# Antibody Fv variants against a bacterial MazF domain toxin

Target, the MazF domain toxin component of a bacterial toxin-antitoxin system: MQNKSMAFFYLTPEFYEKYKNCKEILQKQKRPYAVHLIRYNNLIFAIPVRSNINHNFSYKTVGNKGLDFTKTVIIIDEKYLSNNKAVINHEEYLKLDKNRKFIEKKMLSYLKIYKKALKTPDTNKNKTILSKSALQYFHKELGI

Starting Fv, numbered sequentially along each chain: VH: EVTLKESGPALVKPTQTLTLTCTFSGFSLSRFGVNVGWIRQPPGKALEWLANIWDDDDKFYNPSLKNRLTISKDTSKNQVVLTMTNMDPVDTATYYCARGFAALFYVWGQGTMVTVSS VL: DIQMTQSPSSLSASVGDRVTITCLASEDISNWLAWYQQKPGKAPKLLIYAADNLESGVPSRFSGSGSGTDYTLTISSLQPEDFATYYCQQYNSLPQTFGGGTKVEIK

All structures and outcomes here reflect a computed view of the interface, and none is a laboratory measurement.

## 1. VH D55W

VH D55W is predicted to strengthen binding. This CDR-H2 aspartate forms a salt bridge with target R39, whereas tryptophan lies against both R39 and target L37. VH D58 also packs against R39, while VH F32 loses touch with target S5 and M6. With other aspartates nearby to pair with the arginine, a broad nonpolar surface is probably more useful here than another charge. This mutant becomes the baseline.

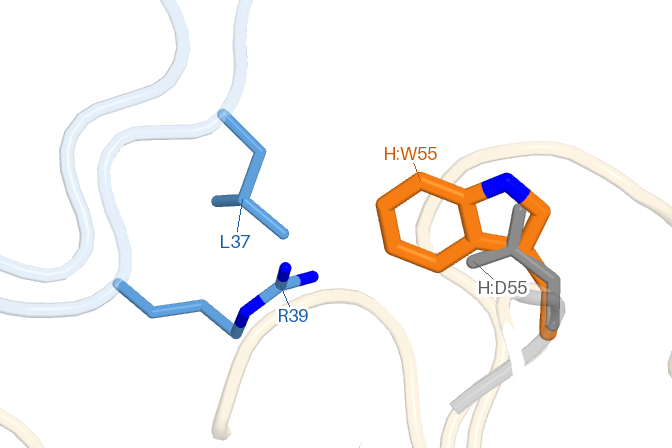
VH D55W beside target L37 and R39, with the old side chain gray, the new one orange and target residues blue. Dashes in these pictures mark polar contacts in a single prediction; the description keeps to bonds found in a majority of the models.

## 2. VH W54S, VL N31D and VL W32A

Combining VH W54S, VL N31D and VL W32A greatly reduces predicted binding. VH S54 hydrogen-bonds to target R39 in place of packing against L37 and R39. In CDR-L1, VL D31 adds a salt bridge to target K140, but VL A32 gives up the tryptophan's contacts with target L43, I74, I76 and E141. The new polar contacts apparently cannot offset the losses, though no substitution can be singled out.

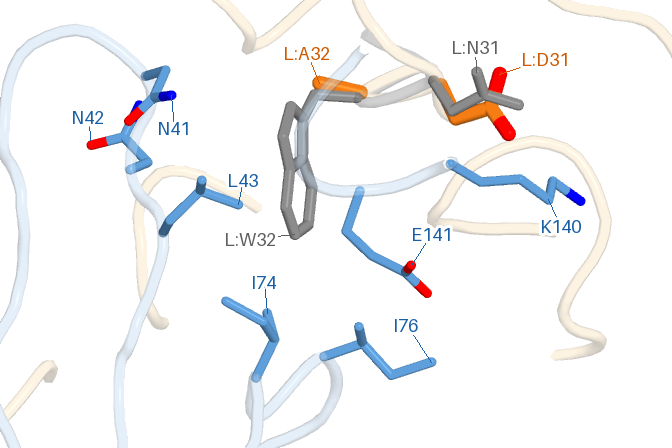
VL W32A and VL N31D near target L43, I74, I76, K140 and E141.

## 3. VL W32S

VL W32S is predicted to be neutral. Serine only grazes target N42, abandoning the packing against target L43, I74, I76 and E141 and the hydrogen bond to the E141 backbone. The contacts do not explain why this costs so little. The baseline keeps its tryptophan.

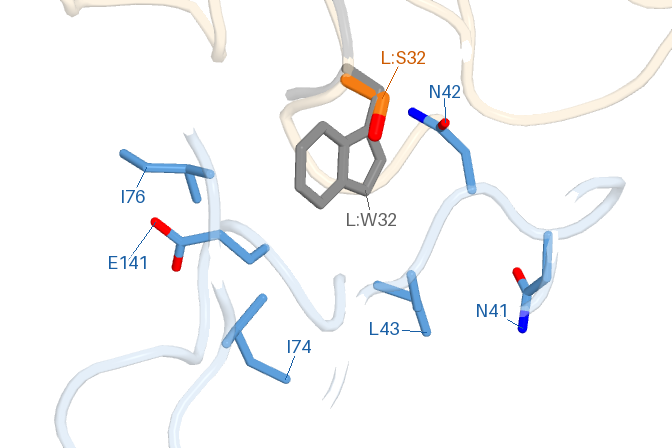
VL W32S with target N42, L43, I74, I76 and E141.

## 4. VH D56W

The VH D56W mutant comes out far behind in the prediction. Tryptophan rests against target K4 and L37, but the aspartate's salt bridge to target R39 and its backbone hydrogen bond with K4 disappear. Neighboring contacts shift too: VH W54 leaves target R39, and VH F32 and W55 leave L37. Losing the charge and crowding CDR-H2 plausibly outweigh the packing gained elsewhere.

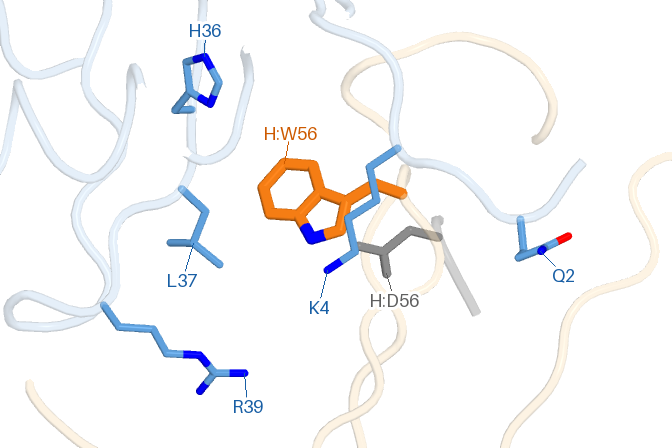
VH D56W next to target K4, L37 and R39.

## 5. VH W54Q and VL D52E

With VH W54Q and VL D52E, the Fv is predicted to bind more weakly. The CDR-L2 change preserves a salt bridge to target K140. VH Q54, however, holds no lasting contact where tryptophan covered target L37 and R39, and R39 also loses its salt bridge with VH D56 and its packing with VH D58 and F60. This points to the VH substitution, although it is not tested alone.

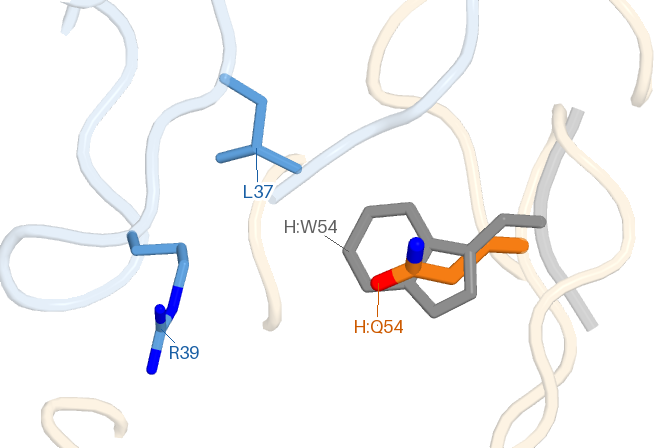
VH W54Q facing target L37 and R39.

## 6. VH F101S, VL Y49F and VL Y91R

Together, VH F101S, VL Y49F and VL Y91R are predicted to be strongly deleterious. In the baseline, VH F101 of CDR-H3 sits against target I44, E78 and L81, VL framework residue Y49 hydrogen-bonds to target D77, and VL Y91 of CDR-L3 makes a backbone hydrogen bond to target N42. The mutant cannot be placed reliably on the target, so its contacts are unknown. Removing a ring, removing a hydroxyl and adding a charge could each contribute.

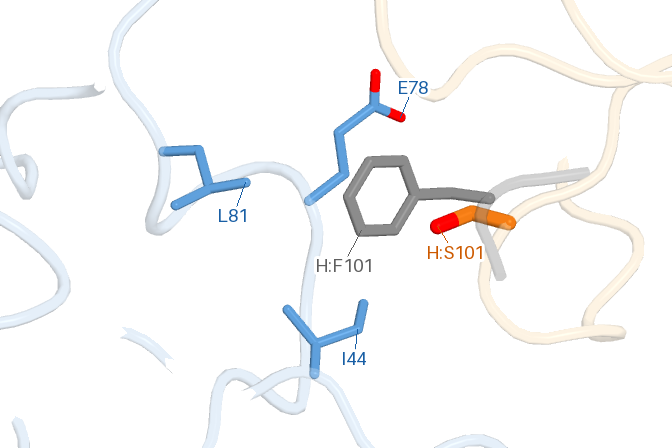
VH F101S overlaid on the baseline pose, with target I44, E78 and L81.

## 7. VH R31Q

VH R31Q leaves predicted binding essentially unchanged. The CDR-H1 arginine pairs with target E78 and hydrogen-bonds to the backbone of target S82 and N83, while glutamine finds no stable partner. These bonds seem dispensable, perhaps because VH R99 can also pair with E78. The substitution is not carried forward.

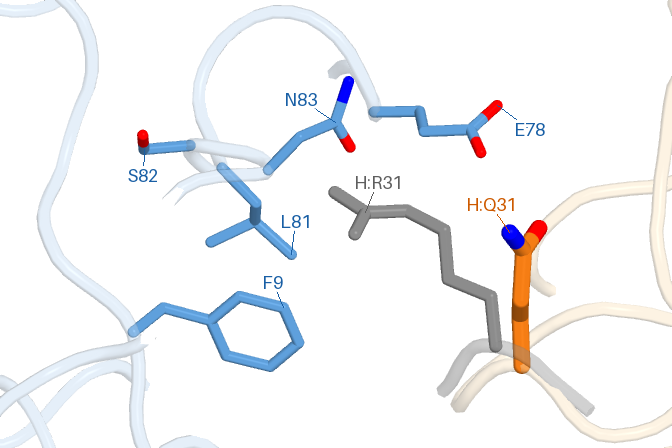
VH R31Q near target E78, S82 and N83.

## 8. VL N53M

VL N53M comes out about level with the baseline in the prediction. This CDR-L2 position exchanges a hydrogen bond to target K18 for packing against K18 and I76. The polar and nonpolar contacts may be of similar value, and the baseline retains asparagine.

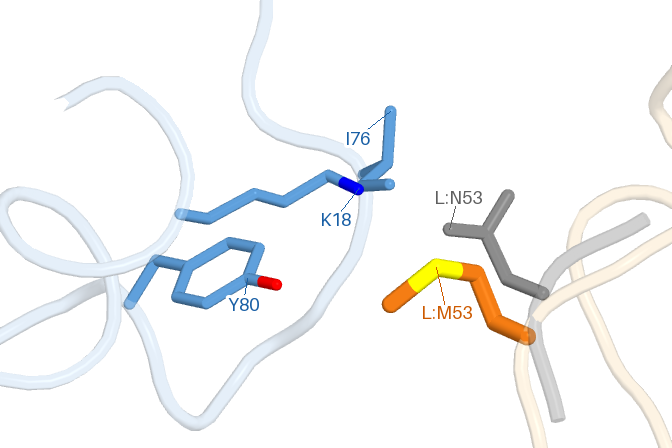
VL N53M beside target K18, I76 and Y80.

## 9. VH A102G and VH Y106R

Predicted binding is improved by VH A102G with VH Y106R, both in CDR-H3. Tyrosine only skims target D77 and E78, whereas arginine forms a salt bridge with D77. Glycine replaces alanine's packing against target I44 with faint contacts. Elsewhere, VH D58 gains a salt bridge to target K4, and VH W55 leaves target L37. Matching the acidic patch with a positive charge is the likeliest benefit, but the effects are not separated. Both substitutions enter the baseline.

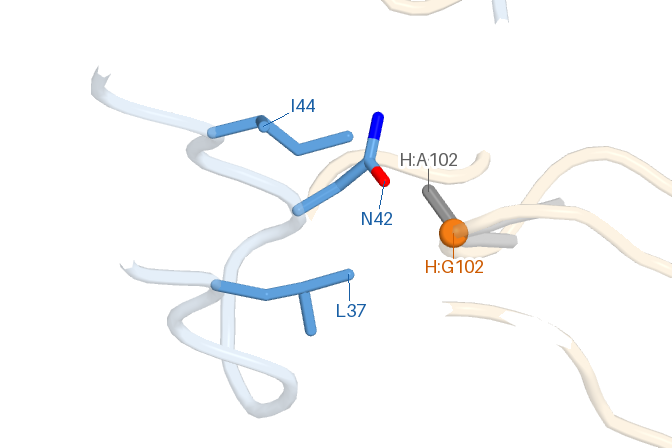
VH A102G with target L37, N42 and I44.

## 10. VH W54I and VH F101H

VH W54I plus VH F101H is predicted to weaken binding sharply. The baseline tryptophan covers target L37 and R39, and the phenylalanine meets target I44, E78 and L81. No trustworthy arrangement emerges for the mutant complex. Isoleucine is smaller and histidine more polar than the residues they replace, so poorer packing at either site is a reasonable guess.

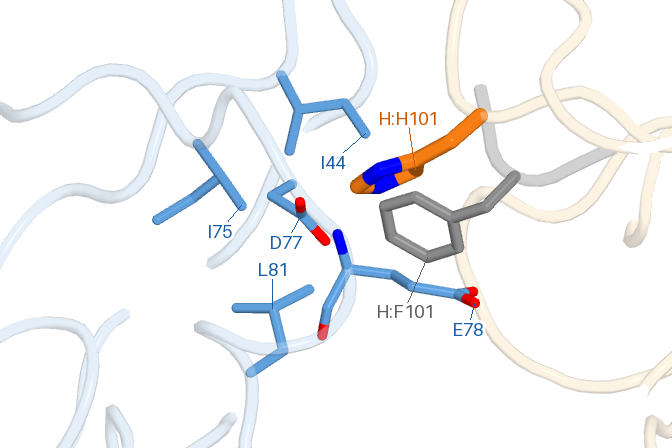
VH F101H among target I44, I75, D77, E78 and L81.

## 11. VH D56E and VL N92P

The pair VH D56E and VL N92P falls far behind the baseline in the prediction. Glutamate keeps the salt bridge to target K4 but pairs with target R100 instead of R39. VL P92 makes a backbone hydrogen bond to target N42, which the asparagine only brushed. VH R31 also loses its polar contacts, despite added packing elsewhere. The longer acid may fit poorly beside target R39, though proline's constraint on CDR-L3 could also matter.

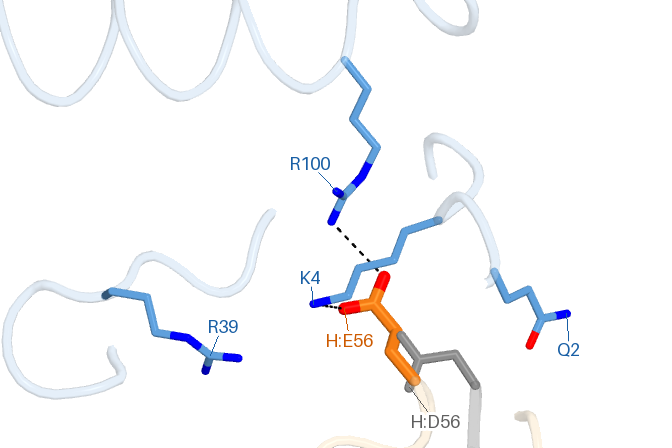
VH D56E near target K4, R39 and R100.

## 12. VH F32M and VL N31Q

VH F32M with VL N31Q reduces predicted binding. In CDR-H1, methionine keeps contact with target A7 and V35 but not F9, which VH R31 now meets. VL Q31 lies against target K140 as asparagine did. VH D56 and D58 lose their salt bridges to target K4. A flat ring may suit these hydrophobic strand residues better than a flexible chain, but the paired change leaves that uncertain.

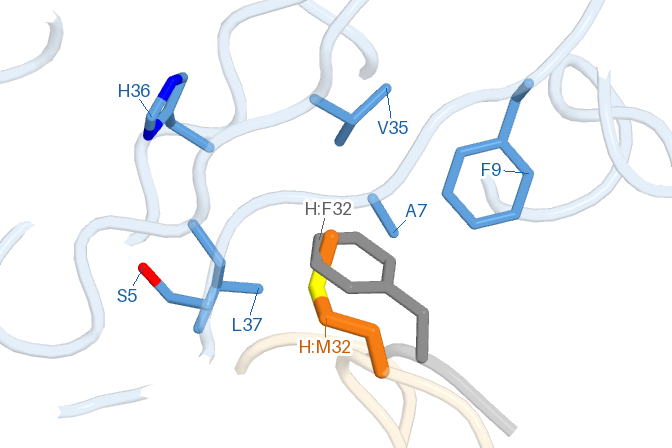
VH F32M with target A7, F9, V35 and L37.

## 13. VH R31G, VH D56E and VH G102Y

The mutant carrying VH R31G, D56E and G102Y is predicted to bind much more weakly. Tyrosine adds packing against target L37, N42, L43 and I44, plus a hydrogen bond to the N42 backbone. Meanwhile, glycine loses the bonds to target E78, S82 and N83, and glutamate touches target K4 without forming salt bridges to K4 or R39. The outcome fits the other VH D56 replacements, although strain from the bulky tyrosine is also possible.

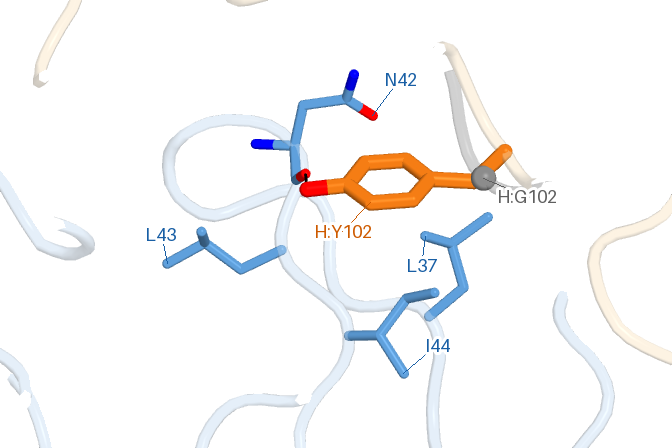
VH G102Y against target L37, N42, L43 and I44.

## 14. VL W32I

VL W32I is predicted to be deleterious. Isoleucine settles against target N42, giving up tryptophan's contacts with target I74, I76 and E141. Because serine loses these too and is neutral on an earlier baseline, lost contact alone is an unlikely explanation. The branched side chain may fit awkwardly, or the changed background may matter.

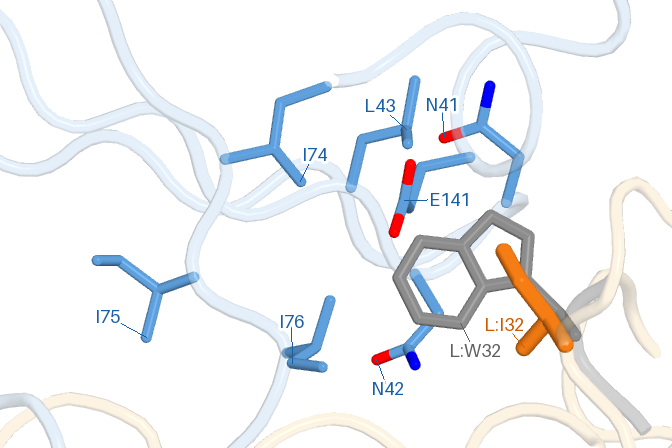
VL W32I near target N42, I74, I76 and E141.

## 15. VH R31K, VH F101W and VH A103N

VH R31K, F101W and A103N together come out ahead in the prediction. Lysine keeps the salt bridge to target E78 but drops the backbone bonds to S82 and N83. Tryptophan retains target I44, E78 and L81 and extends to I75 and D77. Asparagine preserves the contacts with target N42 and adds a hydrogen bond to the R39 backbone, while VL N92 gains a main-chain hydrogen bond with target N42. A fuller CDR-H3 fit probably helps, though no substitution is isolated. All three are kept.

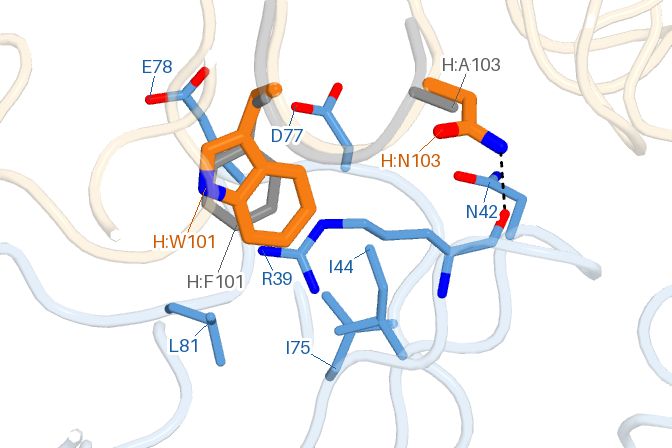
VH F101W and VH A103N with target R39, N42, I44, I75, D77, E78 and L81.

## Final design and target preferences

Mutant 15 is the best design, with a confidently modelled interface, and is predicted to bind far more tightly than the start. It carries VH R31K, D55W, F101W, A102G, A103N and Y106R, with VL unchanged.

Final sequence: VH: EVTLKESGPALVKPTQTLTLTCTFSGFSLSKFGVNVGWIRQPPGKALEWLANIWWDDDKFYNPSLKNRLTISKDTSKNQVVLTMTNMDPVDTATYYCARGWGNLFRVWGQGTMVTVSS VL: DIQMTQSPSSLSASVGDRVTITCLASEDISNWLAWYQQKPGKAPKLLIYAADNLESGVPSRFSGSGSGTDYTLTISSLQPEDFATYYCQQYNSLPQTFGGGTKVEIK

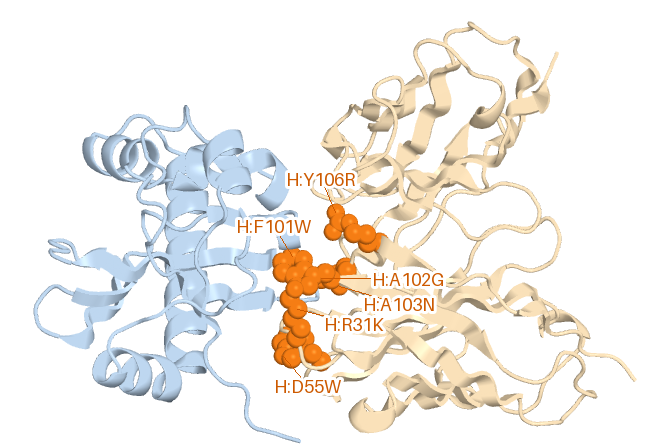
The final complex, with the target pale blue, the binder pale orange and side chains that differ from the start as orange spheres.

The predictions favor VH loops that combine aromatic packing with complementary charges. Around target K4, L37 and R39, they favor tryptophan at VH 54 and 55 beside aspartate at VH 56. The target's A7, F9 and V35 patch appears to suit phenylalanine at VH 32, and its I44 and L81 surface a large aromatic at VH 101. Arginine at VH 106 complements target D77, while VH G102 and N103 lie by target N42. Of these preferences, only those at VH 55 and 56 have support from single substitutions.

VH 31 and VL 53 tolerate glutamine and methionine respectively, and VL 32 accepts serine but fares worse with isoleucine. The predictions argue against smaller or more polar residues at VH 54 and 101, and above all against replacing VH D56, even with glutamate: every mutant that does so loses that position's salt bridge to target R39 and is predicted to bind much more weakly.